# Side-chain changes in a nanobody against a bacterial RidA family protein

The target was a bacterial RidA family protein: MAPAHIVSHNPATVHPPAGGYCMGLELKQHRRLLFISGQVPERPDGTVPEGFEAQCEQAWRNVKEVLASAGLGVEHLVKVNTFLTDRAQLVTNRTIRRAALGDHQPALTVIVAETVNGKWLLEIEAIAAE

The starting binder was this nanobody, numbered sequentially along its chain: QLQLVESGGGLVQAGGSLRLSCTASGSADDMGWFRQGPGKEREFVAVIDGFGGDPYYVDSVKGRFTISRDNAKNTLYLQMNSLKSEDTAVYYCAADKKSSKKGLYWGKGTRVTVSS

Computed backbone of the complex, before any changes:
Amino acid sequence: MAPAHIVSHNPATVHPPAGGYCMGLELKQHRRLLFISGQVPERPDGTVPEGFEAQCEQAWRNVKEVLASAGLGVEHLVKVNTFLTDRAQLVTNRTIRRAALGDHQPALTVIVAETVNGKWLLEIEAIAAE
Amino acid sequence: QLQLVESGGGLVQAGGSLRLSCTASGSADDMGWFRQGPGKEREFVAVIDGFGGDPYYVDSVKGRFTISRDNAKNTLYLQMNSLKSEDTAVYYCAADKKSSKKGLYWGKGTRVTVSS
Repeated sequence: MAPAHIVSHNPATVHPPAGGYCMGLELKQHRRLLFISGQVPERPDGTVPEGFEAQCEQAWRNVKEVLASAGLGVEHLVKVNTFLTDRAQLVTNRTIRRAALGDHQPALTVIVAETVNGKWLLEIEAIAAE
Repeated sequence: QLQLVESGGGLVQAGGSLRLSCTASGSADDMGWFRQGPGKEREFVAVIDGFGGDPYYVDSVKGRFTISRDNAKNTLYLQMNSLKSEDTAVYYCAADKKSSKKGLYWGKGTRVTVSS
């Protein structure tokens, strides 16, 4: 059962979401917020995996590690912002994100932008709440 | 509720080939393969979208694996050539549906063992 303080909004007057997210996620009350800095696809030793697919999995692993440090899981994510570097990454990004989130559907933004280091093919920032 | 059933796994010598199949109980949007090797996390292998059918692969399998689908049969394939011991894993079929509020649908997996 979802906590009563979290409510999804998908009004019929807005184009419906294409799965894996909601159009709005309302927090009616919460005990804490966790702001997760943009996670670049670096391993703990600073190395970066080859290729977008491995980098995308690493970035999600990093998000999950930050959640875990606060005793939270992906079910606590309320907003996820993903910055891709190439439109060709969209399908793979969607597939890996849905695998990482399971049944959870946060509010979501995905755009194409340049990252500050050319080796980083994406970056993910997020907000969690309990 | 979408059901996915994988087949085609088995034991094969390094350098050999296998073809995996996954039959879905209905239509799906994106379909793909993940794998979980011994002592490892499940990892992305390949995906093919439902719009144009352009496939995407993890770098370690590019040129060796080919994903394809037959939408009339609701069946996804993975042709695996030039297999290496590192490809040993349980291979899972995954699919999504835009209309579903659930995450990815998963099969139970088919085991591939590559002996050296």

Every structure and binding change below came from a prediction model's assessment of the interface, and none was measured.

## D49L

The first design put leucine in place of binder Asp49, which had no consistent contact with the target. Introducing D49L sharply lowered predicted affinity, and the starting sequence remained the incumbent. No reliable bound arrangement emerged, and the starting contacts did not explain the loss.

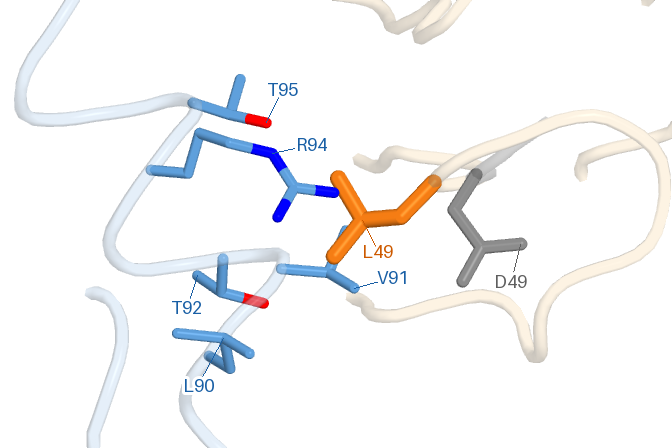
D49L overlaid on the earlier pose near target Val91, Arg94 and Thr95, with the old side chain gray, the new one orange and target residues blue. Here and below, any dashes link polar atoms that lie close in one sampled model; the text follows the consensus of the predictions, so the two can differ.

## D30G

Binder Asp30 formed a salt bridge with target Arg94, and this change removed its side chain. In the model, the D30G variant engaged the target far less strongly than the incumbent did. It could not be placed with confidence, which suggested that the charge pair helped anchor the nanobody.

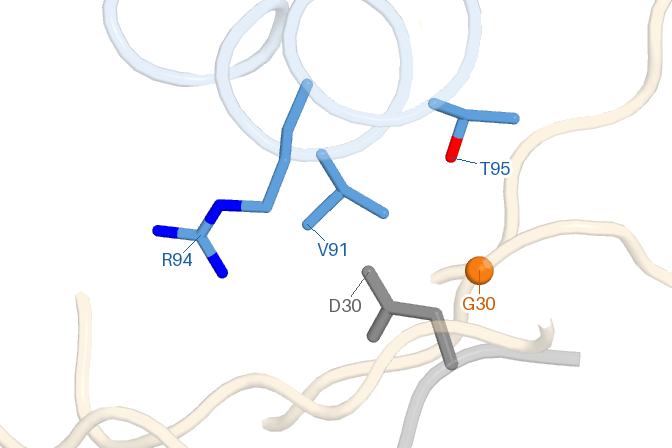
D30G beside target Val91, Arg94 and Thr95.

## K98H

Binder Lys98, which rested against Ala18 in a target loop, became histidine. In silico, K98H did not appreciably alter affinity, so it was not carried forward.

The histidine kept the Ala18 contact, made a backbone-to-backbone hydrogen bond with target Gly19, and both touched and hydrogen-bonded to target Arg94. Binder Lys101 also gained a backbone hydrogen bond to target Gln105. The extra contacts brought no clear predicted benefit.

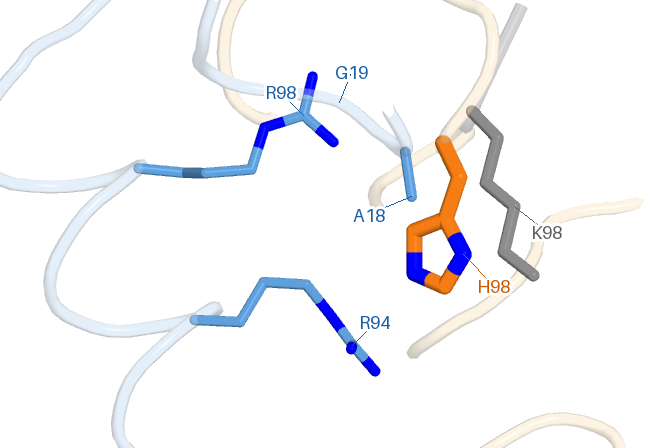
K98H with target Ala18, Gly19, Arg94 and Arg98.

## G103E

Binder Gly103 made a backbone hydrogen bond to the target's Asp103, and this design replaced the glycine with glutamate. The prediction was that G103E, if tested, should come out far behind the incumbent. The model found no convincing complex. A side chain may have crowded this close backbone approach or disfavored a conformation that glycine adopts easily.

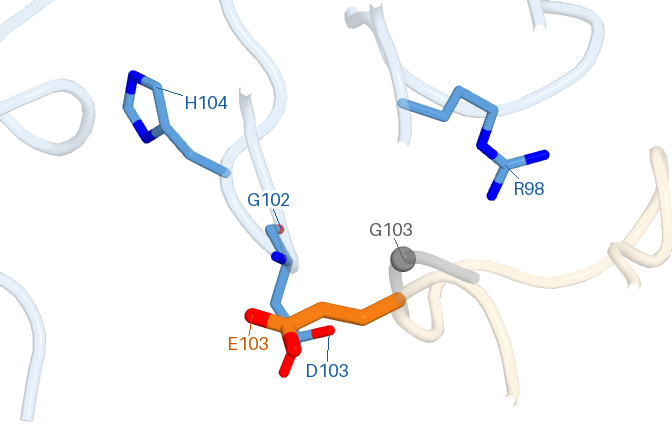
G103E superimposed on the earlier pose, near target Arg98, Gly102 and Asp103.

## V47Q

Glutamine replaced binder Val47, which lay against Val91 and Thr95 on a target helix. Introducing V47Q was predicted to lower binding greatly. There was no dependable structure to inspect, but a longer, polar side chain plausibly suited this patch less well than a compact hydrophobic one.

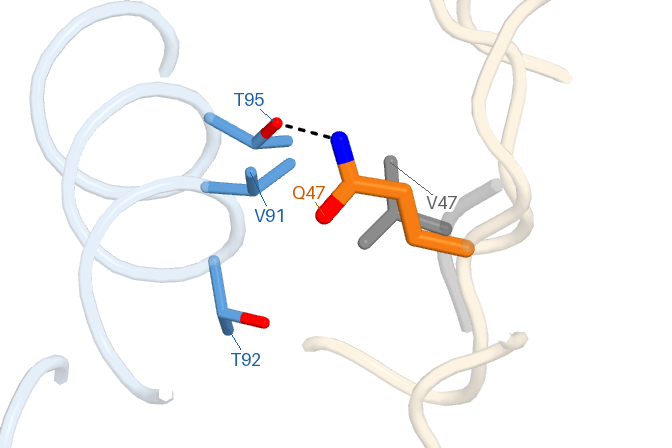
V47Q next to target Val91, Thr92 and Thr95.

## D96V

Binder Asp96, which sat against target Arg98 and formed a salt bridge with it, was changed to valine. D96V likely disfavored complex formation, and by a wide margin. The binding mode became uncertain. Valine removed the charge, and its short, branched side chain may have offered nothing in exchange.

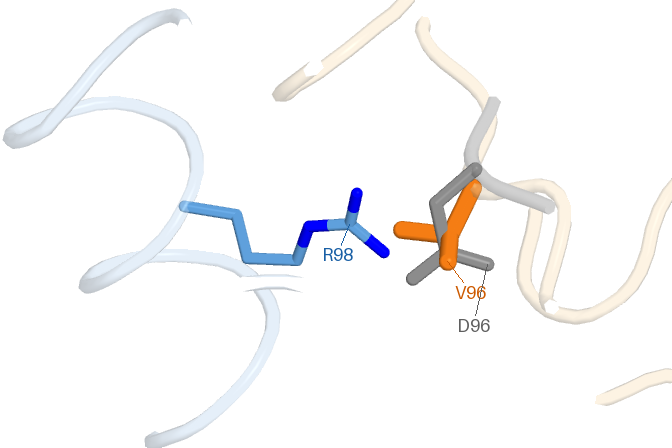
D96V placed on the earlier pose beside target Arg98.

## G103D

This design put aspartate at binder Gly103, the backbone hydrogen-bond partner of target Asp103. Introducing G103D into the binder steeply lowered its computed affinity. As with glutamate, no trustworthy complex resulted. Repulsion from the target's aspartate could have contributed, although simply giving up glycine might have been enough.

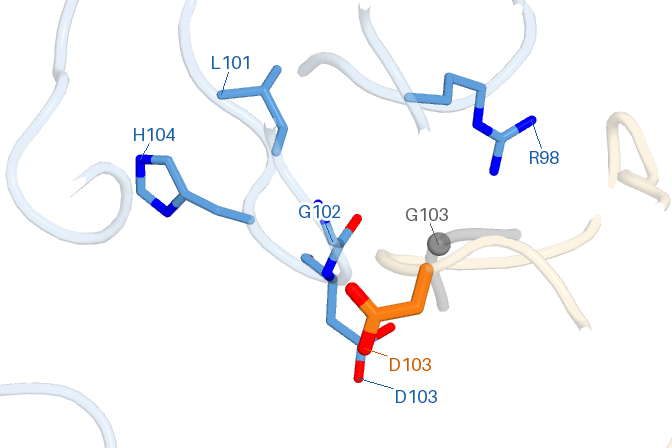
G103D overlaid on the earlier pose, with target Arg98, Gly102, Asp103 and His104.

## D96L

Leucine took the place of binder Asp96, the salt-bridge partner of target Arg98. The D96L variant was predicted to engage the target about as strongly as the incumbent did, and Asp96 stayed.

The leucine lay against target Arg94 and Arg98. Elsewhere, binder Lys101 gained a backbone hydrogen bond to target Gln105, and binder Lys102 a salt bridge with target Asp103. Arginine has a hydrocarbon stem as well as a charged tip, so leucine, reaching farther than valine, may have made up for the lost charge through packing.

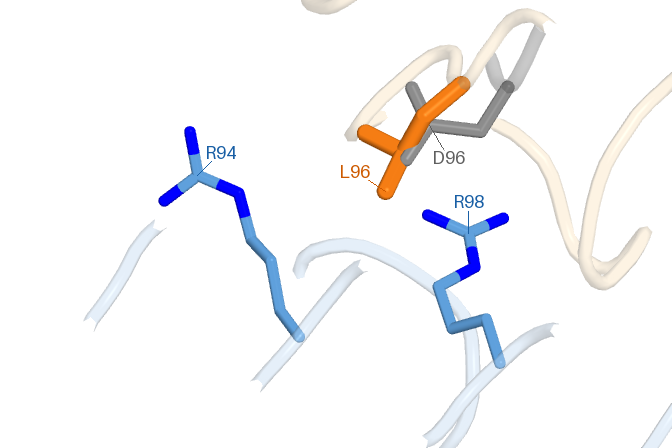
D96L with target Arg94 and Arg98.

## D49Y

Binder Asp49, without a regular target partner in the incumbent, became tyrosine. In silico, D49Y cut affinity severely. The model could not settle on a bound position. With leucine and tyrosine faring alike, the site seemed to need small size or negative charge, though the incumbent's contacts did not show why.

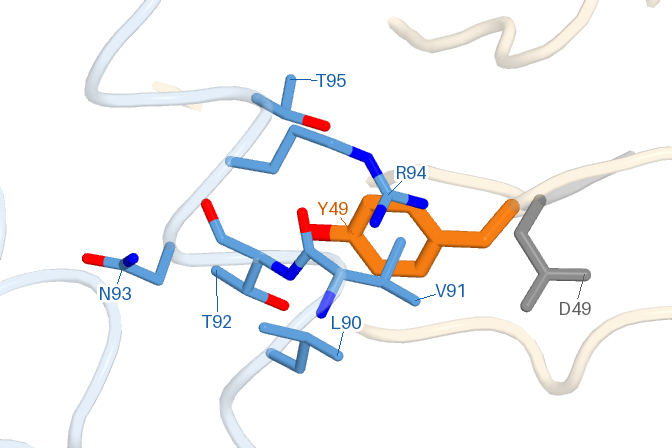
D49Y on the earlier pose, near target Val91, Arg94 and Thr95.

## L104G

Binder Leu104 nestled against target Arg98 and Ala99, and this change reduced it to glycine. If tested, L104G would be expected to finish well behind the incumbent. No well-defined complex was obtained. The change probably removed useful hydrophobic packing and may also have loosened the binder loop.

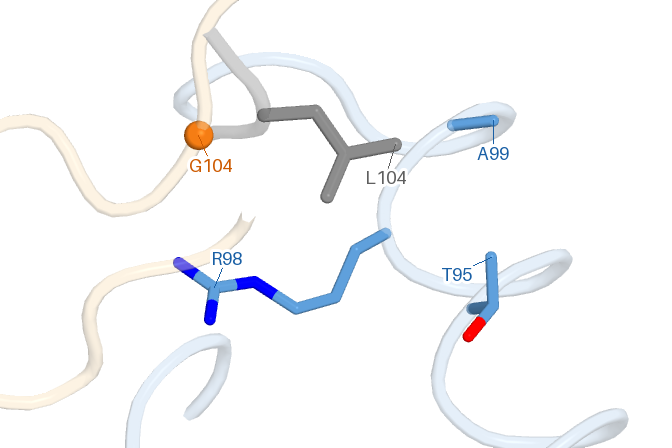
L104G mapped onto the earlier pose, with target Thr95, Arg98 and Ala99.

## G103Q

Glutamine was substituted for binder Gly103, which had its backbone hydrogen bond to target Asp103. The model indicated that introducing G103Q would lower binding drastically, and it gave no reliable placement. Because glutamine is neutral, charge repulsion could not account for all three substitutions here. A need for glycine's size or backbone freedom fitted them better.

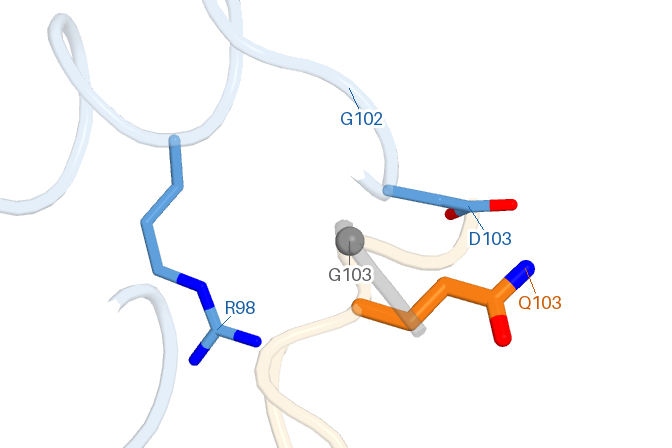
G103Q superimposed on the earlier pose beside target Arg98, Gly102 and Asp103.

## D54N

Binder Asp54 had no persistent target contact and was changed to its neutral counterpart, asparagine. D54N likely favored complex formation, and this design became the incumbent.

Asn54 made no lasting contact either, but binder Lys101 gained a backbone hydrogen bond to target Gln105. That bond had also appeared in two designs that merely drew level, so it was an incomplete explanation. Removing a negative charge may have helped indirectly.

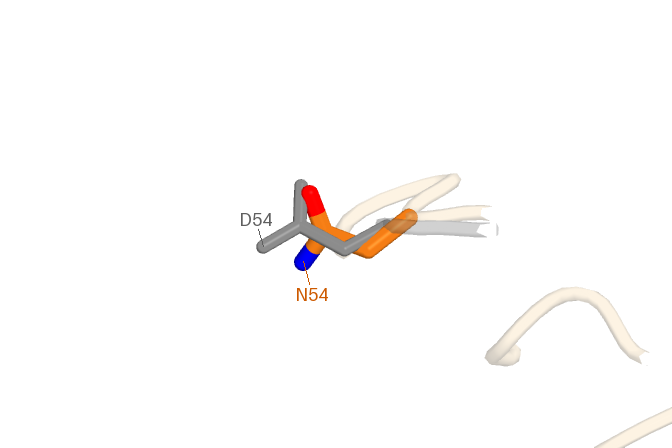
D54N, with no target residue near enough to be drawn.

## V47T

On the D54N background, threonine replaced binder Val47, which touched target Val91 and Thr95. Introducing V47T greatly lowered modelled affinity, and valine was retained. The variant had no credible docked arrangement. Threonine is nearly valine's shape, with a hydroxyl replacing one methyl, so together with glutamine it pointed to polarity as the likely problem.

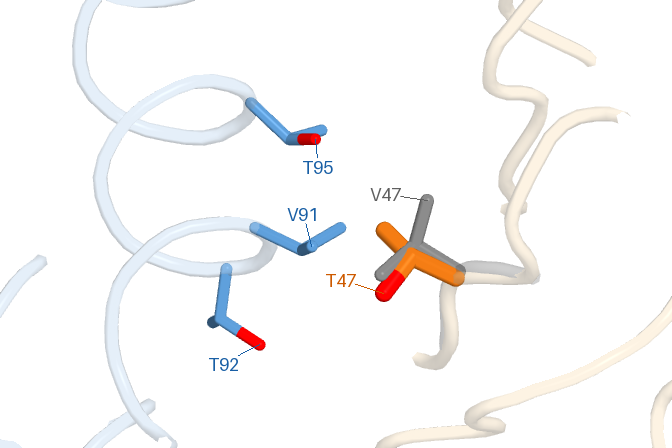
V47T overlaid on the earlier pose near target Val91, Thr92 and Thr95.

## K98Y

Binder Lys98, in contact with target Ala18, became tyrosine. The K98Y variant engaged the target more strongly in the prediction than the incumbent did, and the change was carried forward with D54N.

Tyr98 leaned on target Arg94 and hydrogen-bonded to it. Binder Tyr56 picked up target Thr92 and binder Lys102 formed a salt bridge with target Asp103, while binder Val47 lost touch with target Val91. A neutral ring plausibly suited the arginine's surroundings. Histidine had reached Arg94 too without a gain, so tyrosine's particular size and geometry may have mattered.

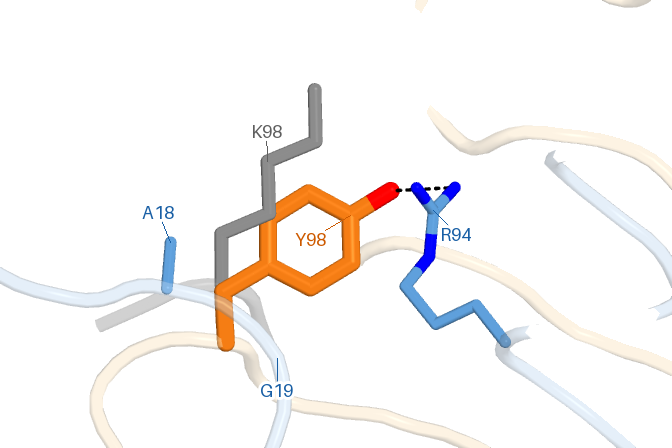
K98Y with target Ala18, Gly19 and Arg94.

## G52S

Serine replaced binder Gly52, which made no stable contact with the target. In silico, G52S raised affinity, and it joined D54N+K98Y in the incumbent.

Ser52 had no steady partner itself, but two binder neighbors now reached target Arg94: Asp49 through a salt bridge and Phe51 through packing. The bridge from binder Lys102 to target Asp103 was lost. Serine may have restricted its loop to a shape that presented those neighbors to the arginine.

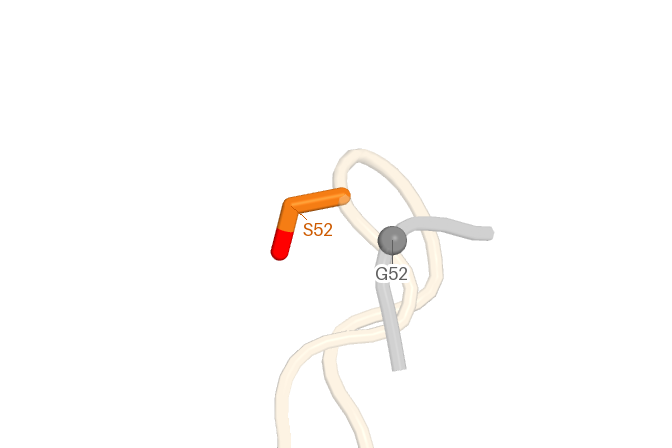
G52S, with no target residue within drawing distance.

## D49M

Binder Asp49 now touched target Val91 and paired with target Arg94, and this design changed it to methionine. If tested, D49M should fall far behind the incumbent, according to the model. No secure binding mode was found. Losing the salt bridge was a plausible cause, but replacements had also fared badly before that bridge appeared, so aspartate may have supported the loop's shape as well.

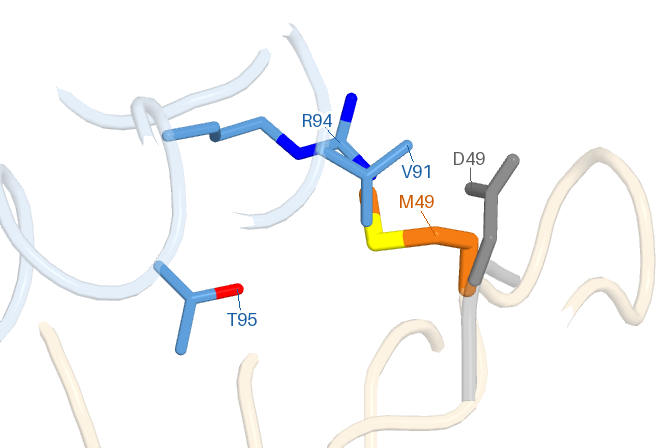
D49M placed on the earlier pose, with target Val91, Arg94 and Thr95.

## D30E

Binder Asp30, salt-bridged to target Arg94, was lengthened by one methylene to glutamate. Introducing D30E was expected to lower binding substantially, so aspartate stayed.

Glu30 still formed the salt bridge, but binder Val47 lost its contact with target Thr95, and binder Phe51 lost its contact with target Arg94. Accommodating the longer side chain probably shifted the surrounding interface. Keeping the charge was evidently not enough.

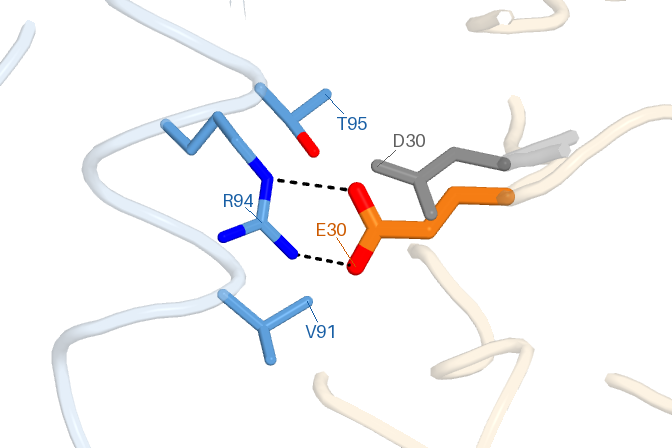
D30E beside target Val91, Arg94 and Thr95.

## D96N

Binder Asp96, paired with target Arg98, became asparagine. D96N likely disfavored complex formation heavily, and the incumbent stood. The model produced no assured placement. Asparagine presumably gave up the salt bridge without supplying the hydrophobic reach that had let leucine compensate.

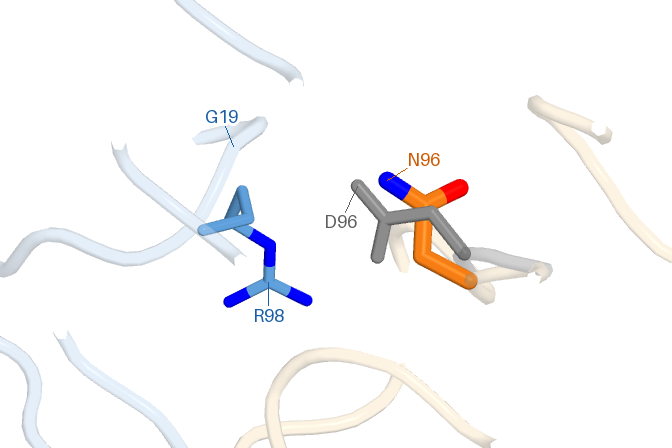
D96N overlaid on the earlier pose near target Gly19 and Arg98.

## D54N+K98Y+G52S and what the predictions favored

The best design was D54N+K98Y+G52S, predicted to bind far better than the starting nanobody: QLQLVESGGGLVQAGGSLRLSCTASGSADDMGWFRQGPGKEREFVAVIDGFSGNPYYVDSVKGRFTISRDNAKNTLYLQMNSLKSEDTAVYYCAADKYSSKKGLYWGKGTRVTVSS

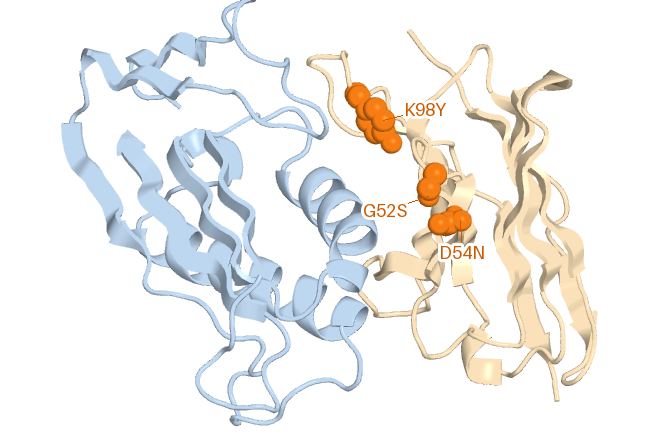
The whole final complex, with the target pale blue, the binder pale orange and the side chains changed by G52S, D54N and K98Y as orange spheres.

The predictions favored a binder built around the target's helical surface from Val91 to Ala99. Target Arg94 took salt bridges from binder Asp30 and Asp49, packing from Phe51 and a hydrogen bond from Tyr98. Target Arg98 paired with binder Asp96, where leucine was the only tolerated substitute among those tried.

Nonpolar packing accompanied those charges, with binder Val47 on target Thr95 and binder Leu104 on target Arg98 and Ala99. Binder Phe34, Phe44, Tyr56 and Trp106 covered the same stretch, although they were never varied. Beside target Asp103, the model preferred glycine at binder position 103. It also favored binder Ser52 and Asn54, apparently for indirect reasons.

The binder changes to avoid, on these predictions, were removing or lengthening the acid at 30, placing a polar group at 47, putting a bulky uncharged residue at 49, using valine or asparagine at 96, adding a side chain at 103 and stripping the one at 104.